Our target was ADP-ribosylation factor-like protein 13B from Brugia timori, or possibly one domain of it. The site ran along a hydrophobic β-strand, taking in the neighboring helices and a strand near the C-terminus.

Here is the target sequence: MGGGERIRSIWKNYYPEVFGVIYIIDGSDEDRIEESGQLLKDVISDKDLMNKPFLIILNKKDRGRCIDEIQFTDRFNLHNLANRYQTQIRVEICQSNAGSGRMIDVTLKDGFEWLLEQIYYNYDALEKRVNKALEKLKRRQNEERIRRQHHLAATISRFKLIYIS

And here is the starting 86-residue minibinder: SPRRIKRALLEFLEEFLVEVTREIFKKFDEFDNFDILAIIIVFNKEDIEEAAKNPEEFRKEFRQELREFLESIEESSKFSERRRSS

Predicted complex (target, then binder):
Amino acid sequence: MGGGERIRSIWKNYYPEVFGVIYIIDGSDEDRIEESGQLLKDVISDKDLMNKPFLIILNKKDRGRCIDEIQFTDRFNLHNLANRYQTQIRVEICQSNAGSGRMIDVTLKDGFEWLLEQIYYNYDALEKRVNKALEKLKRRQNEERIRRQHHLAATISRFKLIYIS
Amino acid sequence: SPRRIKRALLEFLEEFLVEVTREIFKKFDEFDNFDILAIIIVFNKEDIEEAAKNPEEFRKEFRQELREFLESIEESSKFSERRRSS
Repeated sequence: MGGGERIRSIWKNYYPEVFGVIYIIDGSDEDRIEESGQLLKDVISDKDLMNKPFLIILNKKDRGRCIDEIQFTDRFNLHNLANRYQTQIRVEICQSNAGSGRMIDVTLKDGFEWLLEQIYYNYDALEKRVNKALEKLKRRQNEERIRRQHHLAATISRFKLIYIS
Repeated sequence: SPRRIKRALLEFLEEFLVEVTREIFKKFDEFDNFDILAIIIVFNKEDIEEAAKNPEEFRKEFRQELREFLESIEESSKFSERRRSS
């Protein structure tokens, strides 16, 4: 099995209920950035996540030349996706150097402040949409439970692991 | 119902999310030879309301969930490492 769609199907069940997304990318090398960016485009394009705020955080370990926020946005056509789905997207590049923790903290705080502000500004619209989607989901789950009655899924986690091998 | 997120709640969530993200960055460093591509964190209404109502309980529960998630990554990478080396 090549590095395919290792992560999507289970976590899509949780997309309808979310108010916002933090997408954290390991920026340790170019191949990881490319694969994670392509998967990010699929996540942003999901009907249940459209018009919901995305904060994208790229962690880079070295001080070498690094992709900046504009280059990342252009490379993965994020402006086009944002316009198409009316989605607010912010990219933060955290370049970690030995001893640069305060700069990383400031960058992260700015990004999280933005994300929480987006959720706050759109709270009524998000709540209405989420409540409608949850009612739909509950009806579908009740139909499945009535047919089977003995099948239960137990564990819910707000963390999703996306990996390749 | 007041939908306003108080400034104290915003500051708490910002500081907490910084802490969570730094723990995730450590895992990227520790498992450089493992195939961790991205981590998605999602927030729903219950998360926001619980953080506002019971911030210390929310922090405790979120940290426990984060710990369990990070431990599951570590166990998966040790299993994958054995398979590759055979």

The binder paired its own strand with the target's and laid its helices alongside. All structures and outcomes here were computed, and none was checked by experiment. Each variant was built on the best design so far, the incumbent, and compared with it. Throughout, mutated residues belong to the binder and their contact partners to the target.

We begin with I40→Y/E65→V/I73→F. On the strand, I40 rested against target Y23 and I162; in the third helix, E65 hydrogen-bonded to S157 and R158, while I73 had no steady partner. The combination was expected to hurt. The binder shifted, Y40 faced target W11 and Y15, and V65 lost the hydrogen bonds. Backbone pairing with target I22 and I24 also went, suggesting that the larger ring displaced the strand.

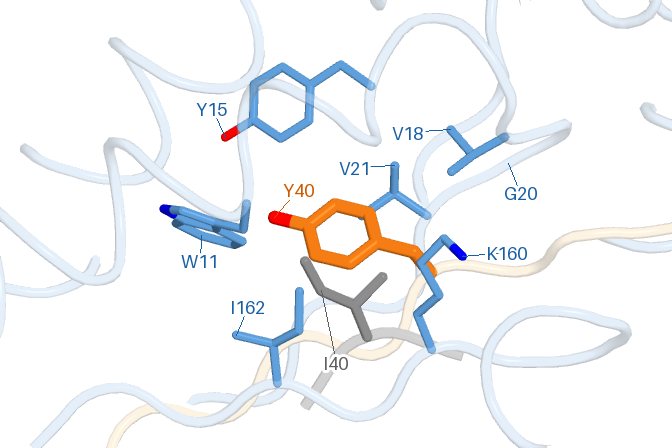
I40→Y near target W11, Y15 and V18, with the old binder overlaid on the new pose (old side chain gray, new orange, target residues blue). Here and below, any dashes link polar atoms that lie close in one sampled model; the text counts only contacts that most of the models share.

Next came L37→S/E49→F/L66→I. Strand residue L37 paired with target D26 and touched E35; helical E49 grazed Y123, and L66 had no stable contact. This variant underperformed in silico. S37 hydrogen-bonded to target E35 and I66 reached L161, gains that leave the result without a clear explanation.

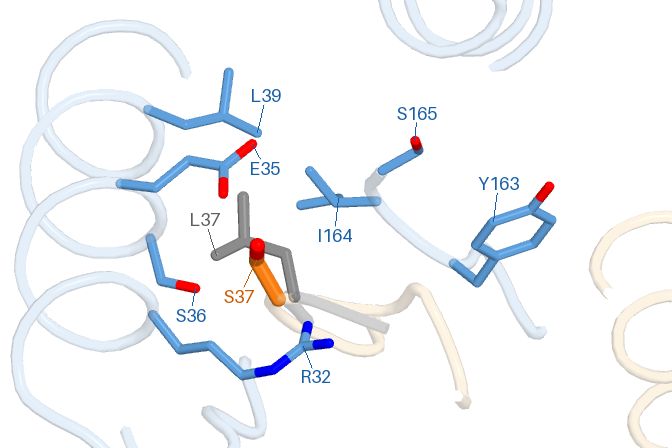
L37→S beside target R32, E35 and S36.

In L17→F/V18→F/A38→R, the two first-helix residues had leaned on target F112 and its neighbors, and strand residue A38 on Y23. The change was predicted to be severely damaging. No reliable pose emerged, so crowding by three larger side chains is only a guess.

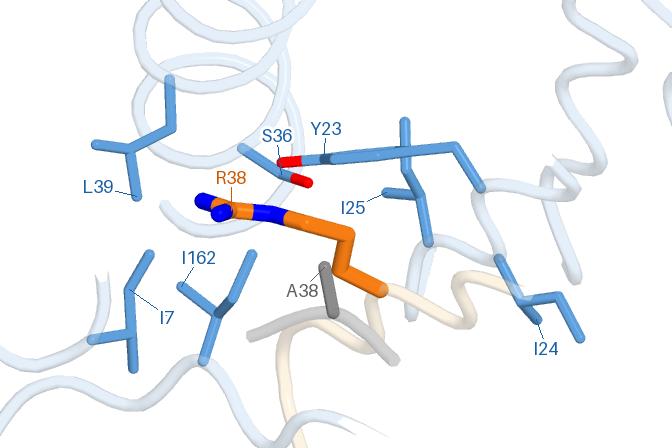
A38→R near target Y23, I25 and I162, with the variant overlaid on the earlier pose.

Now take I24→V/K45→V/L66→F. Binder I24 touched the target's own I24, second-helix K45 lay on F19 and salt-bridged E127, and L66 lacked a partner. The calculation disfavored the set. V24 kept its contact and F66 found target F159, but V45 only brushed the surface. The missing salt bridge was a plausible cost.

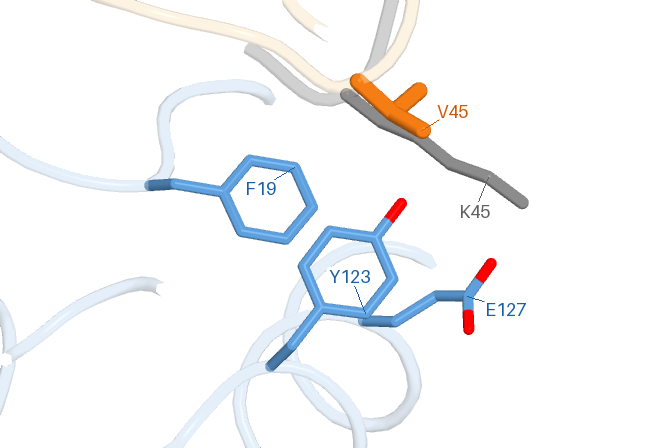
K45→V beside target F19, Y123 and E127.

With A38→I/F62→L, the residues replaced were the alanine against target Y23 and a third-helix ring against R158 and F159. Affinity was expected to fall sharply. I38 still met Y23, but L62 lost F159, the pose moved, and the first helix shed hydrophobic contacts. Extra bulk on the strand or loss of the ring could have been responsible.

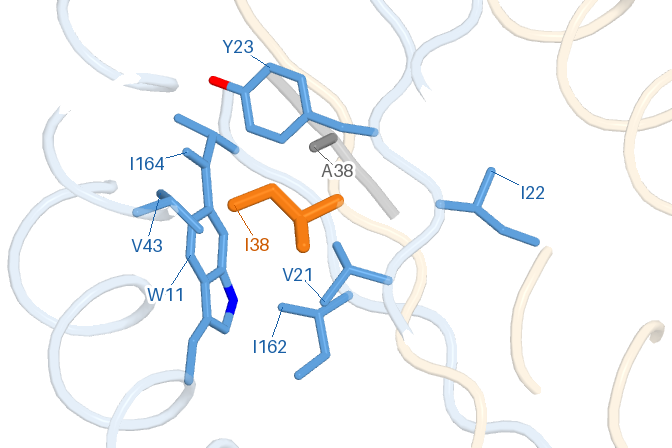
A38→I near target Y23 and I162, with the old binder overlaid on the new pose.

Then came L37→Y/F69→Y, where L37 adjoined target D26 and E35, and third-helix F69 touched L161. Both together were predicted to be tolerated, leaving the incumbent in place. Y37 reached target Y163 and I164, and Y69 hydrogen-bonded to the L161 backbone. There seemed to be room for tyrosines, but no net reward.

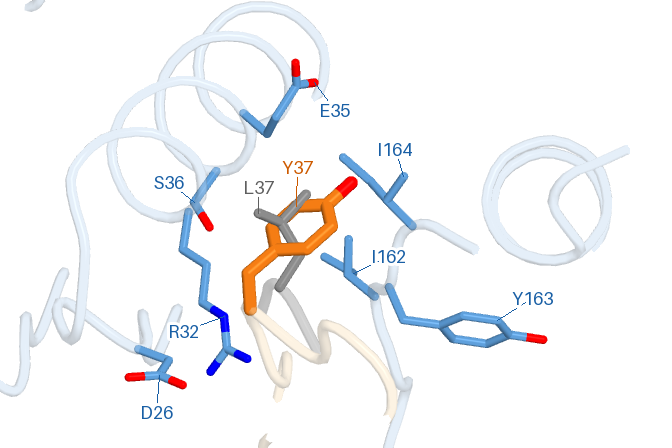
L37→Y among target R32, E35, Y163 and I164.

Consider V18→Y/I41→L. V18 nestled among target D105, L108, K109 and F112, while strand residue I41 paired with I22. This pair underperformed badly in silico. Y18 hydrogen-bonded to D105 and L41 kept its pairing, yet binder D29 lost its salt bridge to target K61. Perhaps the tyrosine strained the fit, or the strand preferred a β-branched residue.

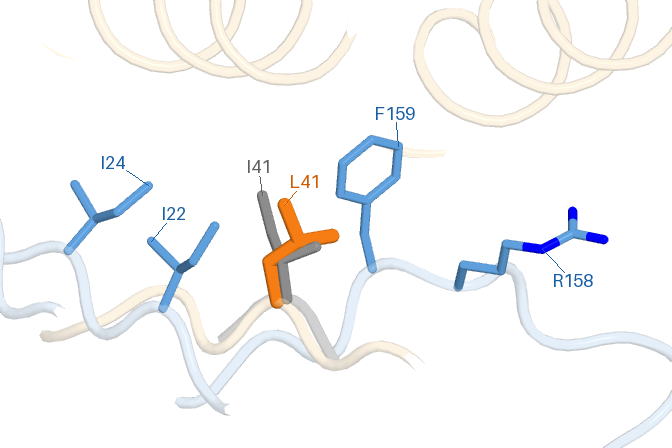
I41→L beside target I22, I24 and F159.

In F34→P/V42→E, loop residue F34 had made a backbone hydrogen bond to target R32, and strand residue V42 had touched target V18. The mutations were expected to help, and both entered the incumbent. P34 made only glancing contact, whereas E42 kept V18, paired with the R158 backbone and salt-bridged K160. That complementary charge probably secured the target's C-terminal strand, though proline may also have stiffened the loop.

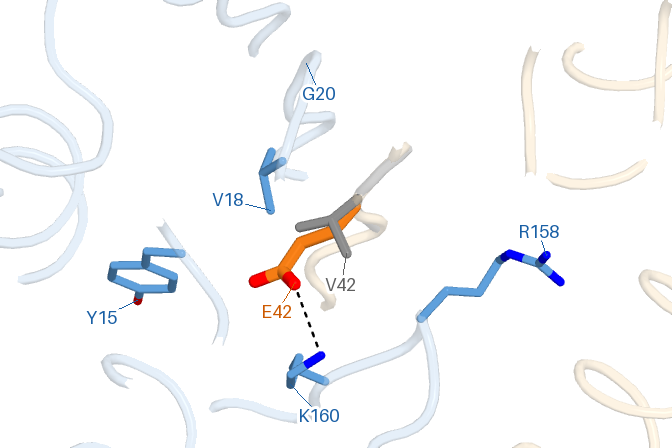
V42→E near target V18, R158 and K160.

On that background came L10→I/E14→R/K45→R. In the first helix, L10 touched target L116, and E14 lay against F112 and E113; K45 bridged to E127. The calculation favored this variant, and all three mutations were carried forward. I10 added contacts with target E117 and Y120, R14 salt-bridged E113, and R45 kept its bridge while hydrogen-bonding to N131. Turning repulsion into attraction at position 14 is an appealing explanation, but its share was not isolated.

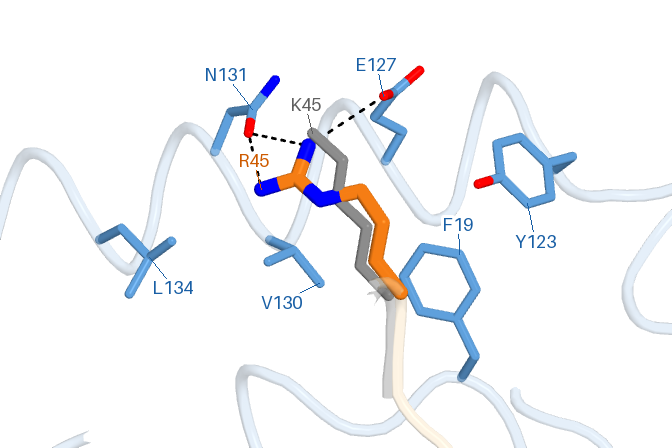
K45→R beside target F19, E127 and N131.

Next was I39→V/N44→R. Strand residue I39 paired with target I24, and loop residue N44 skimmed E17 and F19. The predicted effect was neutral, so neither was kept. V39 preserved the pairing. R44 hydrogen-bonded to the backbone of target I156 but approached the positive K160, possibly cancelling the benefit.

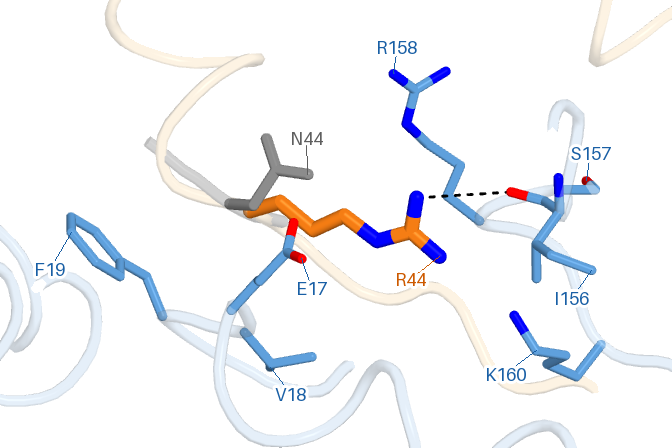
N44→R near target I156, R158 and K160.

What about L9→F/L17→F/R45→E? First-helix L9 touched target Y120, L17 met I22 and F112, and R45 held E127. These mutations were expected to reduce affinity greatly, and the binder could not be placed with confidence. An acid facing E127 would presumably be repelled, although L17→F had also featured in the earlier loss of a reliable pose.

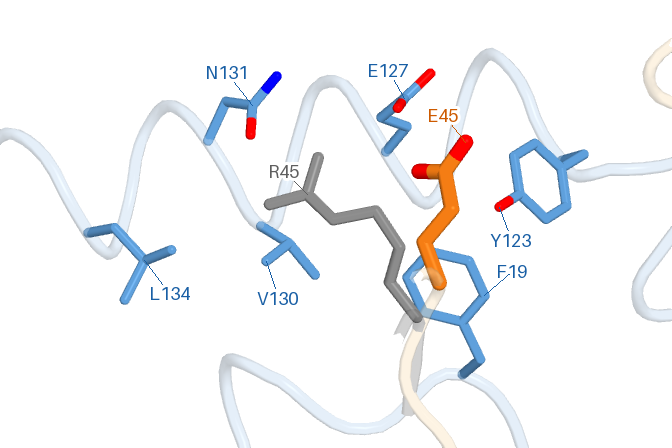
R45→E near target F19, E127 and N131, with the variant overlaid on the earlier pose.

The variant E42→R/R45→Y replaced the salt-bridge partners of target K160 and E127. It was predicted to be damaging. R42 bridged to target E17 instead, and Y45 lay against F19, E127 and V130 without a charge to offer. Apparently the new contacts did not repay the original pairings.

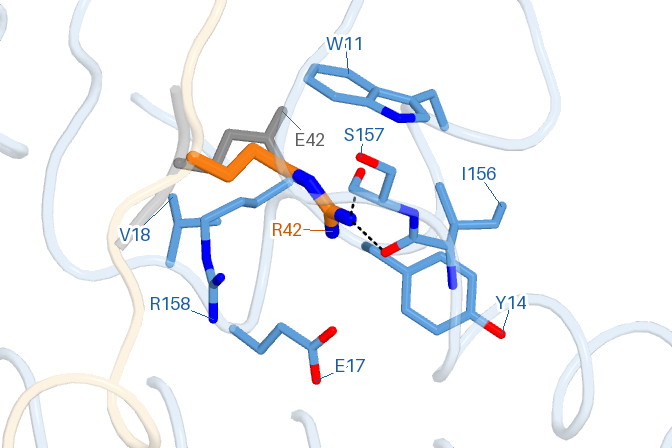
E42→R among target W11, Y14, E17 and R158.

In L13→V/E42→T, first-helix L13 had touched target L116, and E42 had bridged to K160. The result underperformed the incumbent in silico. V13 still reached L116 and T42 retained its backbone pairing, but the salt bridge vanished, as did first-helix contacts with target Y120 and F112. Either loss could have mattered.

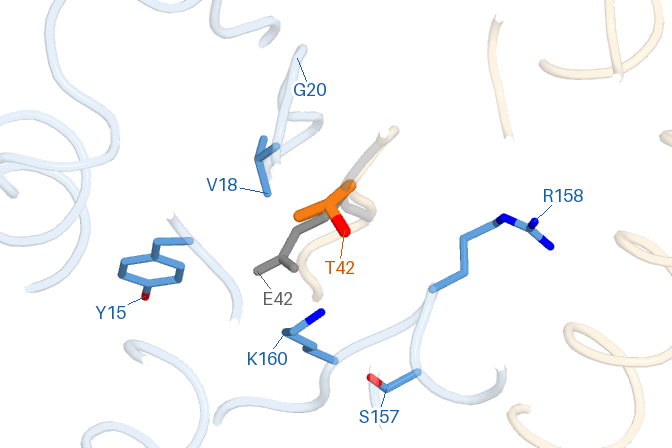
E42→T beside target V18, R158 and K160.

Now consider F28→L/D35→N/I73→L. First-helix F28 covered target I24, I25 and D26, loop residue D35 paired with I164, and I73 by now touched L161. The calculation was indifferent, and the incumbent stayed. N35 and L73 preserved their contacts, while L28 withdrew from its patch, suggesting that this ring was dispensable.

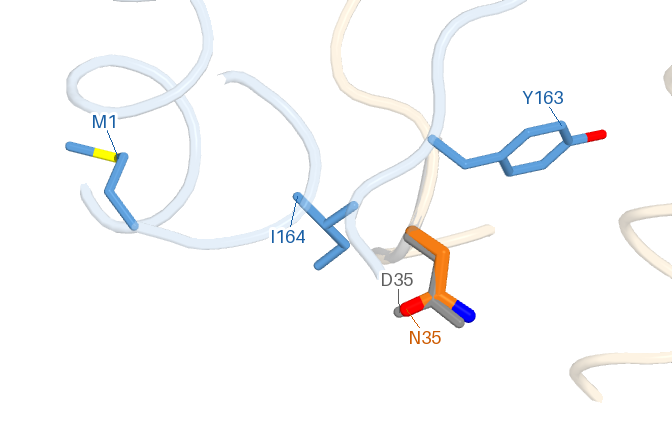
D35→N near target Y163 and I164.

With A38→Y/F62→L, the alanine being replaced sat among target Y23, I25 and I162, and F62 lay on R158 and F159. The pair was strongly disfavored by the calculation. The binder moved, Y38 retained only Y23, and L62 lost F159. Crowding at position 38 seemed likely, but F62→L had accompanied the isoleucine too, so the blame could not be divided.

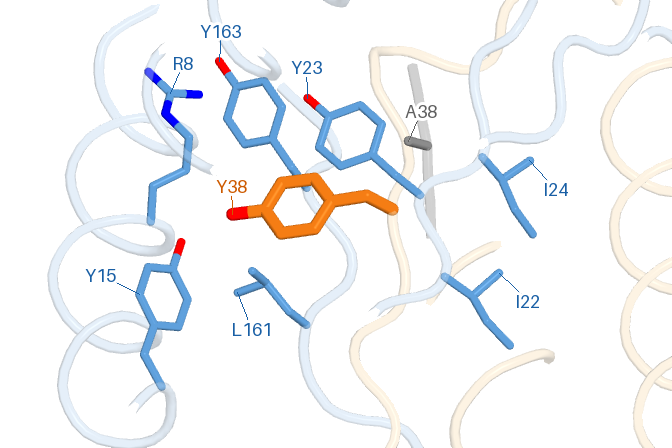
A38→Y near target Y23, I24 and L161, with the old binder overlaid on the new pose.

Then came K6→I/L9→A/F69→L. First-helix K6 salt-bridged target E117 and, like L9, touched Y120; F69 spanned F159 through L161. The set was predicted to be tolerated, without displacing the incumbent. A9 lost contact, but I6 met target Y120 and Y123, and L69 kept F159 and L161. New packing may have offset the lost bridge.

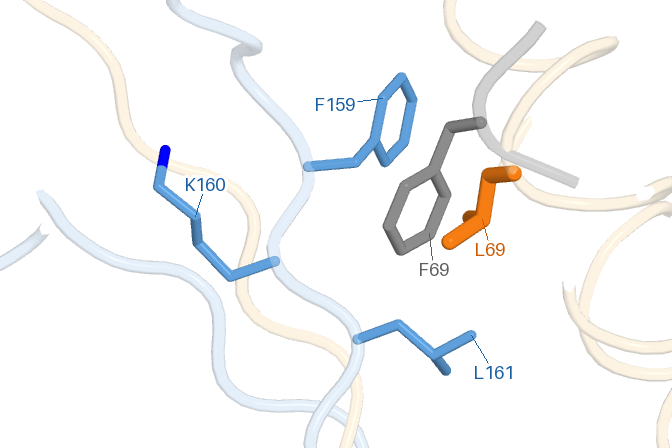
F69→L beside target F159, K160 and L161.

In F28→V/N44→P, F28 had covered target I24 through D26, and N44 had grazed E17 and F19. Predicted affinity was essentially unchanged, and neither mutation was adopted. Both new residues made only marginal contact, again suggesting that these positions carried little of the load.

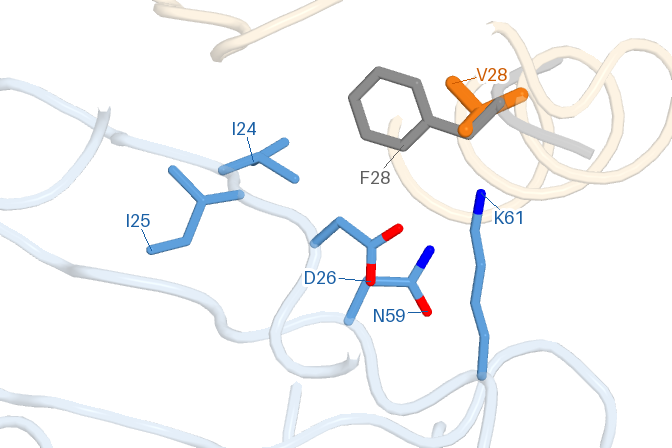
F28→V near target I24, D26 and K61.

The best design overall therefore carried L10→I/E14→R/F34→P/V42→E/K45→R. It far outperformed the start in silico, with a confidently predicted interface.

Its sequence was: SPRRIKRALIEFLREFLVEVTREIFKKFDEFDNPDILAIIIEFNREDIEEAAKNPEEFRKEFRQELREFLESIEESSKFSERRRSS

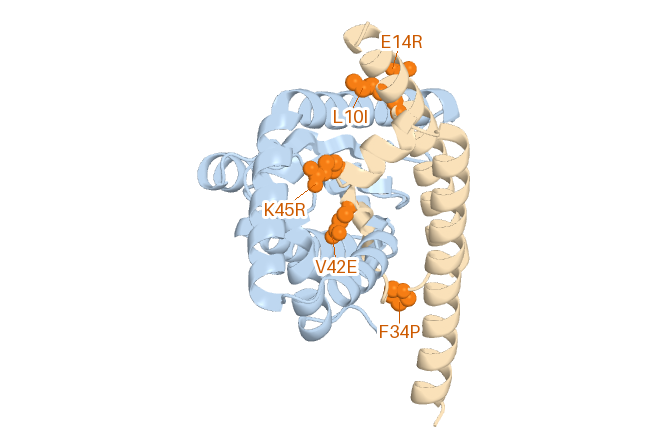
The final complex, with the target pale blue, the binder pale orange and side chains changed from the start as orange spheres.

So what did this target want? The predictions favored a largely hydrophobic binder strand, positions 37 to 43, pairing with the target's central strand on one side and its C-terminal strand on the other. Beside it, aliphatic binder residues at 10, 13, 17 and 18 covered the target helix bearing F112 and L116, binder F25 met target I57, and binder F62 lay on target F159. Around that core they favored matched charges: arginine at 14 for target E113, glutamate at 42 for K160, and a long basic residue at 45 for E127.

Binder positions 28, 44 and 69 accepted varied side chains. The changes to avoid, remembering that each came with other mutations, were aromatic rings at 17, 18 or 40, anything larger than alanine at 38, loss of the ring at 62, and removal or reversal of the charges at 42 and 45.